# Side-chain packing between a minibinder and an anti-sigma factor

The target was an anti-sigma regulatory factor from Dyadobacter, annotated as a Ser/Thr protein kinase; the sequence used may represent just one domain. Its binding site was largely helical, bordered by loops, and mixed hydrophobic with charged side chains.

Target sequence: MEQDRIRIHFTSNREEIPGIINTCLEHVVQRTKTSPSSPDTFSKVKWVITELLTNAVKHSGTGYCTLIIKVDNDTLTIEKQDEGNPLSLREQATGNVFRWPIESLSGKLEFQIYHNGIDSLFVTSEHSNCAKFHIEELEGVEMPGLLIDTSEHFGLLIMTKASDEFYYEYDPATKVNRFVSLFNLKNH

The 64-residue minibinder met this site with its first two helices.

Starting binder: MSESNLRLALIVVVHLFFFLELFGKDYSDEELKEIIRDLLRIFVPEDHEDFEEMVEYIFEELKQ

Structure prediction before any mutation:
Amino acid sequence: MEQDRIRIHFTSNREEIPGIINTCLEHVVQRTKTSPSSPDTFSKVKWVITELLTNAVKHSGTGYCTLIIKVDNDTLTIEKQDEGNPLSLREQATGNVFRWPIESLSGKLEFQIYHNGIDSLFVTSEHSNCAKFHIEELEGVEMPGLLIDTSEHFGLLIMTKASDEFYYEYDPATKVNRFVSLFNLKNH
Amino acid sequence: MSESNLRLALIVVVHLFFFLELFGKDYSDEELKEIIRDLLRIFVPEDHEDFEEMVEYIFEELKQ
């Protein structure tokens, strides 16, 4: 089980990104029973890895991150770990900023971060150290006031839409951020 | 093209512009259209009536 993972140390140098993507995709192909000709899944995996690494280049405060790729019982897990600033998200409706770990969480926190006119990105936090992302499809047309939001918001939307599950966890003891994408490979 | 799909196409143009700058690669027209299709199909079914119009719009904007 643990022999089915690779760890890649990324120095936040953009020139490393294409090689890292290729290494990760080769690992996935070698460790899955799914044919490389399942292009929808591999296209999604490629975009998730690309978005995670691009985010590291844009926002690296430490100069590195670790990418972990694991295939276990037809579940693909793509995880980025870094020691940068914890997650900070703005609620679209109010402009309020929430910073992880969430102080004094007394239940479930849920709010909309962004939408692109088709899909709306939401985050939920049931524990002070975690954030789960999900999408609700918009019906009808309504342009948000944040149309030209940061590419980071659209990157989060890409990863959430592409993944079967996408979530964040902060470890206060080690001060490590974890972003995790899950794919169920035996699914259709 | 619907208003929502035009908005999405514009967002994709901006996003891919940054990614193409990041990688610094020369892509053939066919390669660039495939990159566009790979990202766009995450959000829009390939059989949607606007899909190919969106691909062409994004492609023309990126070739500027």
């Amino acid at each position: 089980m643990e022999q089915d993972r690779i760890r890649i140390h990324f120095t936040s140098n953009r020139e490393e990104i294409p090689g890292i993507i290729n290494t990760c995709l080769e690992h996935v192909v070698q460790r899955t029973k799914t044919s490389p000709s399942s292009p929808d899944t591999f296209s999604k995996v490629k975009w998730v890895i690309t978005e995670l690494l691009t985010n590291a280049v844009k926002h690296s405060g430490t100069g590195y991150c670790t990418l972990i790729i694991k295939v276990d019982n037809d579940t693909l897990t793509i995880e980025k770990q870094d020691e940068g600033n914890p997650l900070s998200l703005r609620e679209q409706a109010t402009g309020n900023v929430f910073r992880w770990p969430i102080e004094s969480l007394s239940g479930k926190l849920e709010f909309q971060i962004y939408h692109n006119g088709i899909d709306s990105l939401f985050v939920t936090s049931e524990h002070s150290n975690c954030a789960k992302f999900h999408i609700e499809e918009l019906e009808g047309v309504e342009m948000p006031g944040l149309l030209i939001d940061t590419s980071e918001h659209f990157g989060l939307l890409i990863m959430t839409k592409a993944s079967d599950e996408f979530y964040y966890e902060y470890d206060p003891a080690t001060k490590v951020n974890r972003f995790v994408s899950l794919f169920n490979l035996k699914n259709h | 093209m619907s208003e929502s799909n035009l908005r999405l196409a514009l967002i994709v143009v901006v996003h891919l512009f940054f990614f193409l700058e990041l990688f610094g690669k020369d892509y053939s027209d066919e390669e660039l259209k495939e990159i566009i299709r790979d990202l766009l199909r995450i959000f829009v079914p390939e059989d949607h009536e606007d899909f190919e119009e969106m691909v062409e719009y994004i492609f023309e904007e990126l070739k500027q």

All structures were predictions, and every effect on binding was computed from them rather than measured. Each round placed one or more mutations in the parent, the best binder up to that point, and was judged against it.

## The two helices against the target's W47 and F154

Round 1 combined L8I, F43L and V44A, and predicted binding was reduced. The binder's F43, on helix 2, had lain against the target's F154, L157, I158 and K161. Leucine kept only the packing on F154, along with a backbone hydrogen bond to K161. On helix 1, I8 still met the target's I118 but lost F154, while loop position 44 made no lasting contact in either form. Thinner coverage of this hydrophobic patch was a plausible cause, though no single mutation could be blamed.

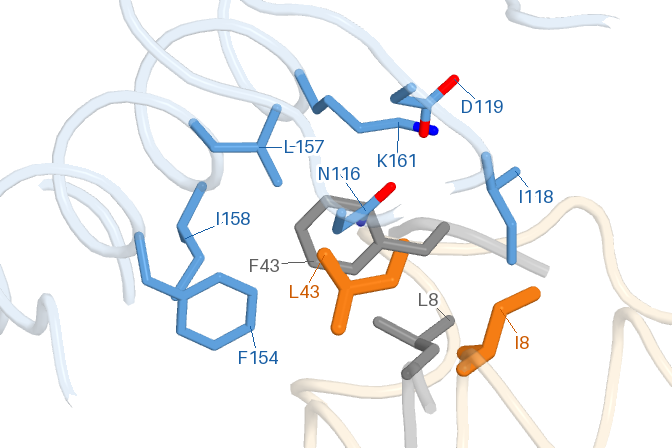
F43L and L8I near the target's I118, F154, L157 and I158, with old side chains gray, new ones orange and target residues blue. In every panel, a dashed line is a polar contact in that particular model; the description keeps to bonds found in a majority of the models.

In round 2, L16M was predicted to be tolerated. Leucine on helix 1 had rested on the target's W47, whereas methionine only grazed it. The binder's I35 gained contact with the same tryptophan, perhaps making up the difference. With no net gain, the parent kept leucine.

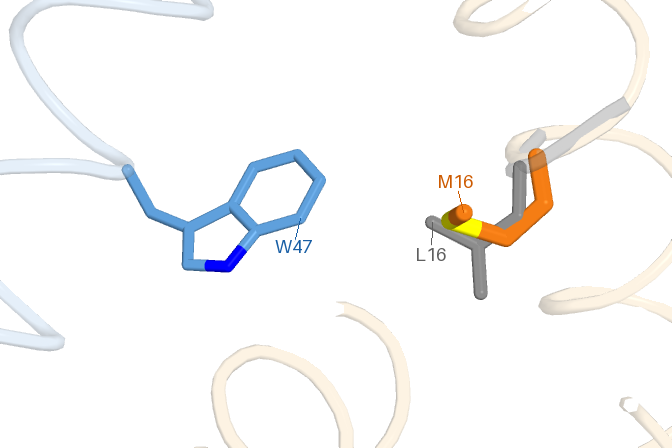
L16M beside the target's W47.

Round 3 tested L39I on helix 2, which was predicted to destabilize the complex. Both isomers touched the target's W47 and I158, so the contacts did not explain the result. Isoleucine branches closer to the backbone and may have fitted less comfortably.

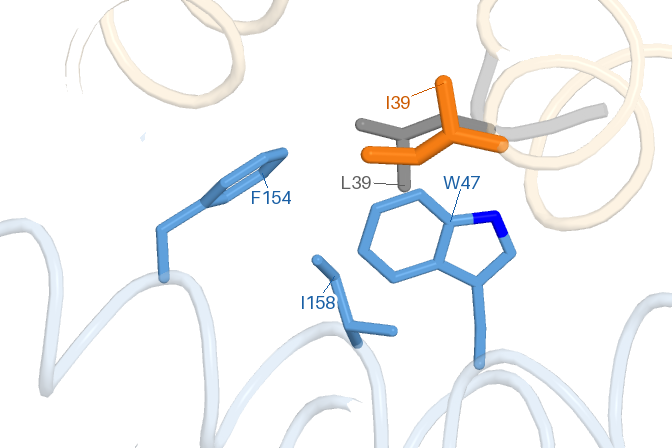
L39I with the target's W47, F154 and I158.

R7E, F18I and L39M came together in round 4, and predicted binding was sharply reduced. On helix 1, arginine had stretched along the target's M143 and L147, but the shorter, oppositely charged glutamate reached only M143. Position 18 still just brushed the target's S151, and M39 kept leucine's partners. These modest changes did not account for so large a drop.

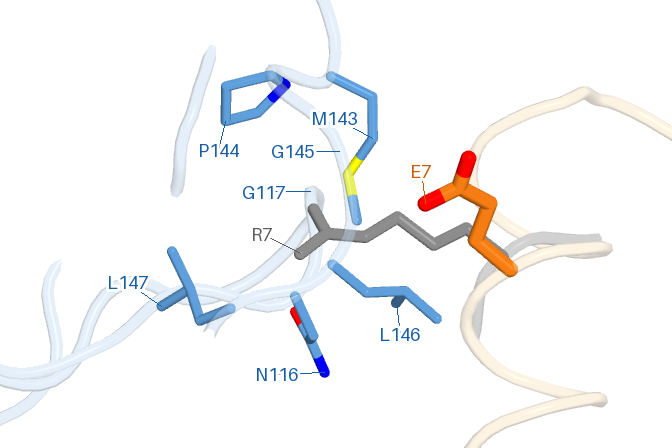
R7E beside the target's loop residues M143, P144 and L147.

The set in round 5, L8I, F19W and E21D, was predicted to be damaging. The binder's W19 met the target's W47 and T50 just as phenylalanine had, and position 21 remained on the fringe of the target's R14. As in round 1, I8 and the binder's V12 both lost the target's F154; the binder's L22 also left T54. A new salt bridge from the binder's D38 to the target's K46 apparently could not offset the combined changes.

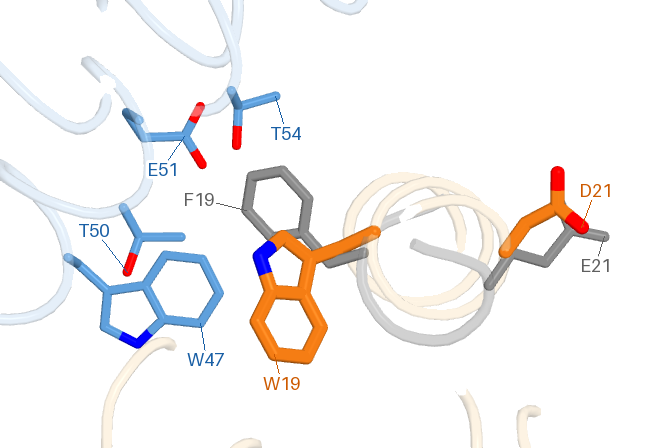
F19W and E21D, shown with the target's W47, T50 and T54.

## Along helix 1

Round 6 introduced I11F, and predicted binding was reduced. Isoleucine had sat among the target's N116, L147 and F154. The ring kept N116 and F154 but exchanged L147 for Y114 and I148. Reaching more residues did not help, possibly because this space suited a compact side chain.

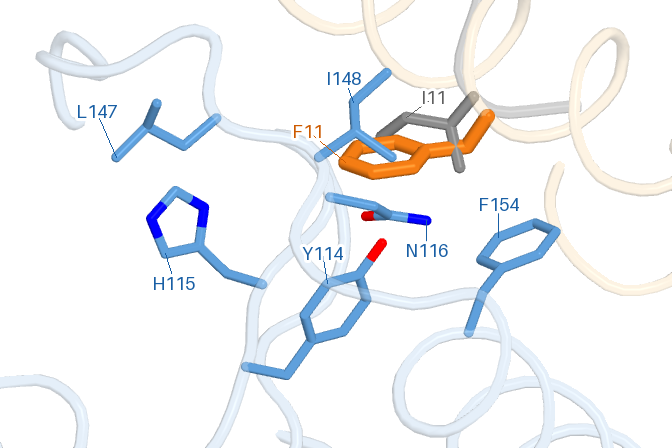
I11F among the target's Y114, N116, L147, I148 and F154.

In round 7, R7E alone was predicted to destabilize the complex. Arginine's contacts with the target's M143 and L147 disappeared, and glutamate merely skimmed N116, G117 and P144. A carboxylate on a short stalk was probably a poor partner for this fairly nonpolar loop surface.

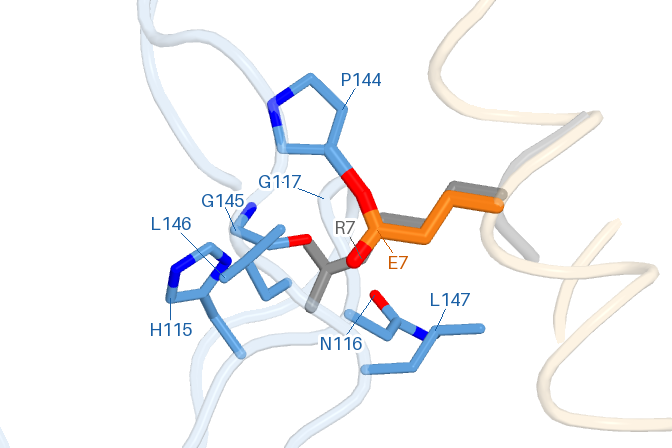
R7E with the target's N116, G117, P144 and L147.

F23Y, in round 8, left predicted binding essentially unchanged. Phenylalanine had covered the target's I17, P18 and T50. Tyrosine kept I17 and formed a hydrogen bond to T54, which may have roughly repaid the lost packing. It was not carried forward.

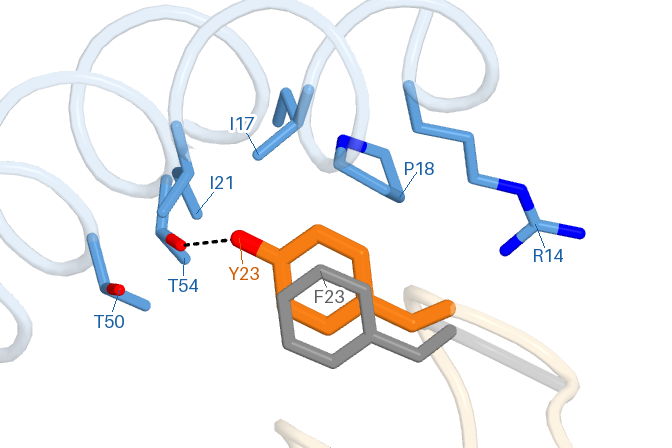
F23Y near the target's I17, P18, T50 and T54.

Round 9 isolated F18I, which was predicted to be tolerated. Either side chain made only glancing contact with the target's S151, and isoleucine also brushed K58, so there was little to lose. This suggested that the fall in round 4 owed more to R7E, L39M or the combination. The starting binder remained the parent.

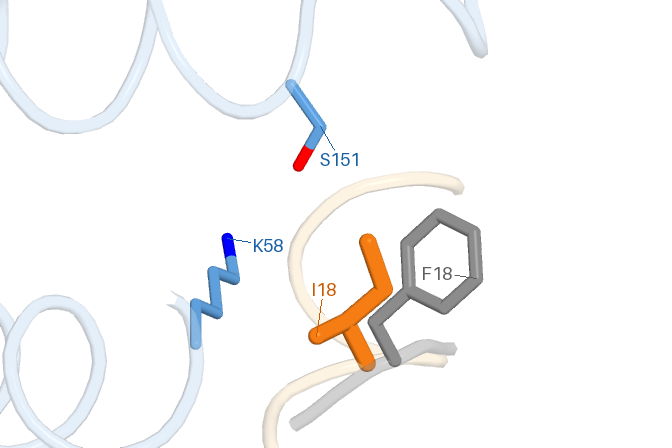
F18I beside the target's K58 and S151.

## The central patch and neighboring loops

Round 10 brought together R7L, H15F and I42V, and predicted binding was improved. In the middle of helix 1, histidine had hydrogen-bonded to the target's E51 and touched F154 and I158. Phenylalanine gave up that bond but nestled among W47, E51, S151, F154 and I158. The binder's L7 settled on the target's G117, I118 and P144, while V42 on helix 2 added K44 and A162 to isoleucine's partners, W47 and K161. Elsewhere, the binder's D38 formed a salt bridge with the target's K46.

Broader nonpolar packing probably helped, although this round could not divide the credit. All three mutations entered the new parent.

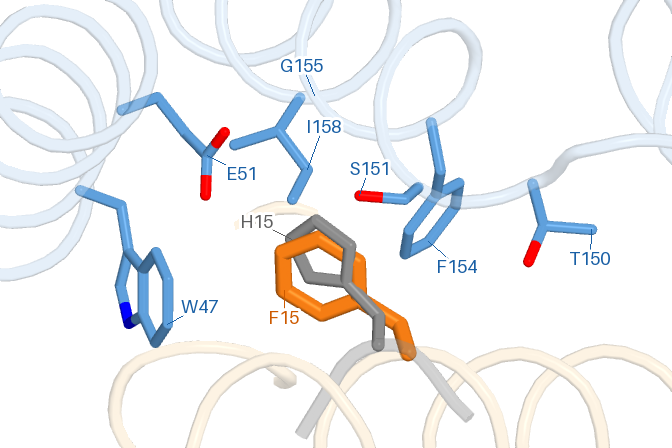
H15F surrounded by the target's W47, E51, S151, F154 and I158.

In round 11, E3D, L7Q and F19L were together predicted to be damaging. Shortening the binder's E3 removed its contact with the target's V141. Glutamine at position 7 hydrogen-bonded to the backbone of the target's N116 and kept P144, but left G117 and I118. The smaller L19 lost the target's T50. Each mutation surrendered some packing, and the new hydrogen bond seemingly did not cover the cost.

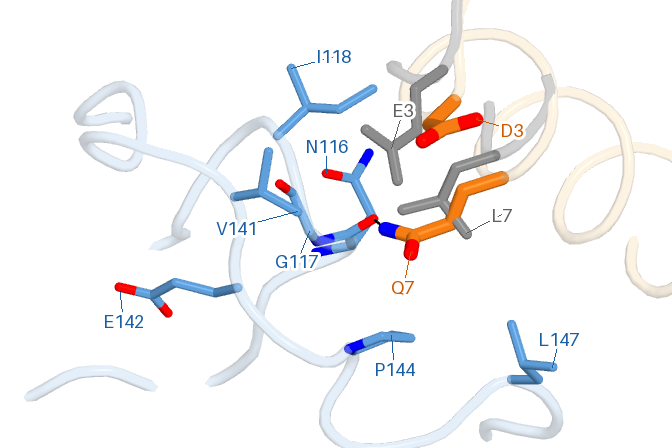
L7Q and E3D near the target's N116, I118, V141 and P144.

Predicted binding was about unchanged by I35M in round 12. On helix 2, the longer methionine reached the target's W47, which isoleucine had only grazed, but the binder's L22 lost the target's T54. The two changes may have canceled, and the parent kept isoleucine.

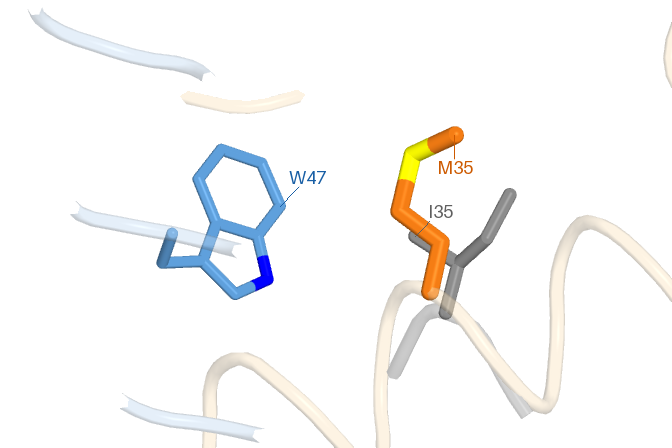
I35M next to the target's W47.

Round 13 tried F15V, which was predicted to destabilize the complex. Valine retained only the target's F154, abandoning W47, E51, S151 and I158, and the binder's I11 slipped off F154 too. Being hydrophobic was evidently insufficient: position 15 seemed to need enough bulk to span the target's helices. This supported a role for F15 in round 10 without proving it.

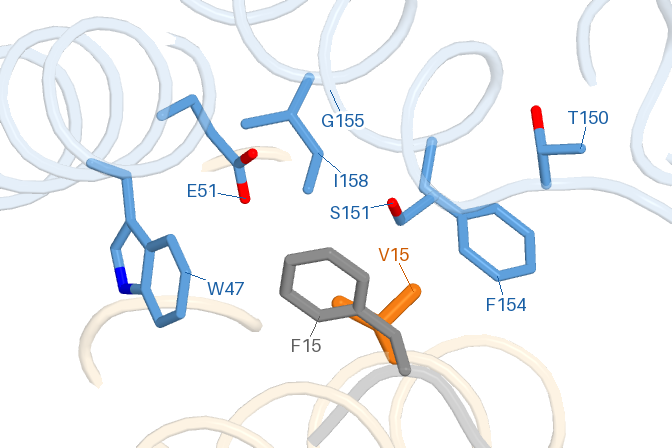
F15V amid the target's W47, E51, S151, F154 and I158.

## The helical rims of the site

In round 14, L22F was predicted to be advantageous. Leucine on helix 1 had touched the target's T54 and made a backbone hydrogen bond to R14. Phenylalanine preserved both and added packing against R14, V57 and K58, although the binder's F19 lost T54. Arginine and lysine have long hydrocarbon stems, which together with valine probably offered the ring a broad nonpolar seat. F22 joined the parent.

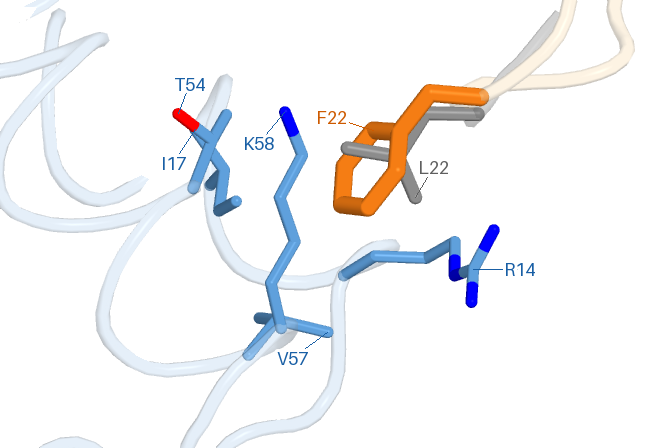
L22F with the target's R14, T54, V57 and K58.

V42Y, in round 15, was predicted to be severely damaging. Tyrosine kept valine's contacts with the target's K44, W47 and A162, and met K161 through a backbone hydrogen bond. Larger changes appeared on helix 1, where the binder's L7 lost the target's G117 and I118, and L16 lost W47, despite some new contacts nearby. Since isoleucine and valine had both been accommodated, the bulky ring may have shifted the whole binder.

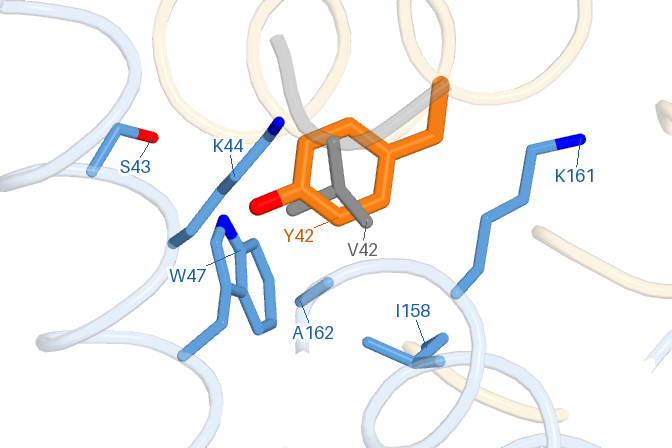
V42Y among the target's K44, W47, K161 and A162.

Round 16 combined L7W, L39K and R41Y, and predicted binding was greatly reduced. The binder could not be placed reliably, so no new contacts could be read. In the parent, L7 had fitted against the target's loops, L39 had lain on W47 and I158, and R41 had touched D40 and hydrogen-bonded to S43. Crowding the loops, burying a charge or removing that polar anchor could each have contributed.

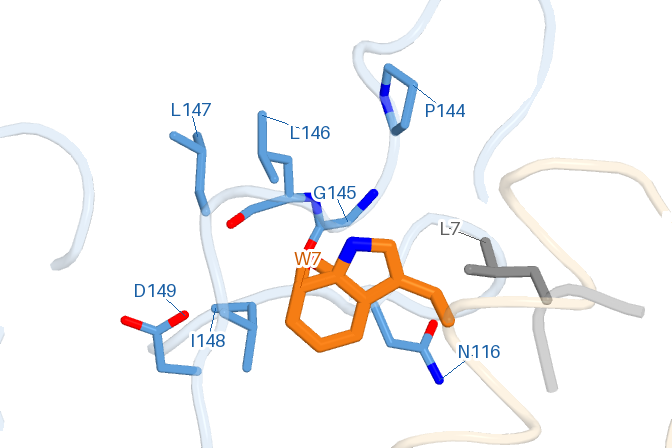
L7W modelled near the target's N116, P144 and L147.

Round 17 tested F23M, and predicted binding was improved. In this parent, phenylalanine touched the target's I17 and T54. Methionine kept I17 and traded T54 for P18, while the binder's V42 lost the target's W47. The contacts alone did not explain the gain, but a flexible chain may have followed the I17 and P18 surface better than a rigid ring. M23 was retained.

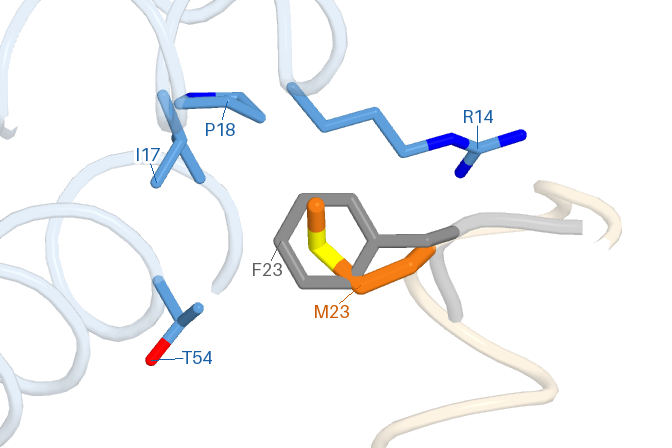
F23M beside the target's I17, P18 and T54.

## What the target asked of a binder

The best design came from round 17 and carried R7L, H15F, L22F, F23M and I42V. Its interface was modelled with confidence, and its predicted binding was greatly improved over the start.

Final binder: MSESNLLLALIVVVFLFFFLEFMGKDYSDEELKEIIRDLLRVFVPEDHEDFEEMVEYIFEELKQ

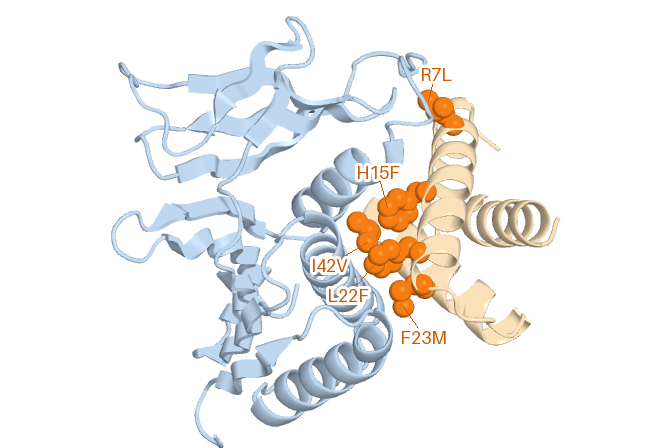
The final complex, with the target pale blue, the binder pale orange and side chains differing from the start as orange spheres.

The predictions favored a hydrophobic core over the target's W47, F154 and I158. The binder supplied a large ring at position 15, a compact isoleucine at 11 and leucine at 39. F19 and F43 extended this core, although their replacements were tested only in combinations.

Toward the edges, the predictions favored phenylalanine at binder position 22, against the target's R14, V57 and K58, and methionine at 23, against I17 and P18. Leucine at 7 and valine at 42 belonged to a favorable set, covering the target's loops and its K44, K161 and A162, respectively. The binder's D38 and R41, present from the start, provided polar links to the target's K46 and S43. Binder positions 16, 18 and 35 each tolerated the hydrophobic alternative tried.

The changes to avoid, by these predictions, were glutamate at binder position 7, a bulky ring at 11 or 42, a small side chain at 15 and isoleucine at 39. No mutant that gained a hydrogen bond at the mutated position outdid its parent, which suggested putting side-chain fit first.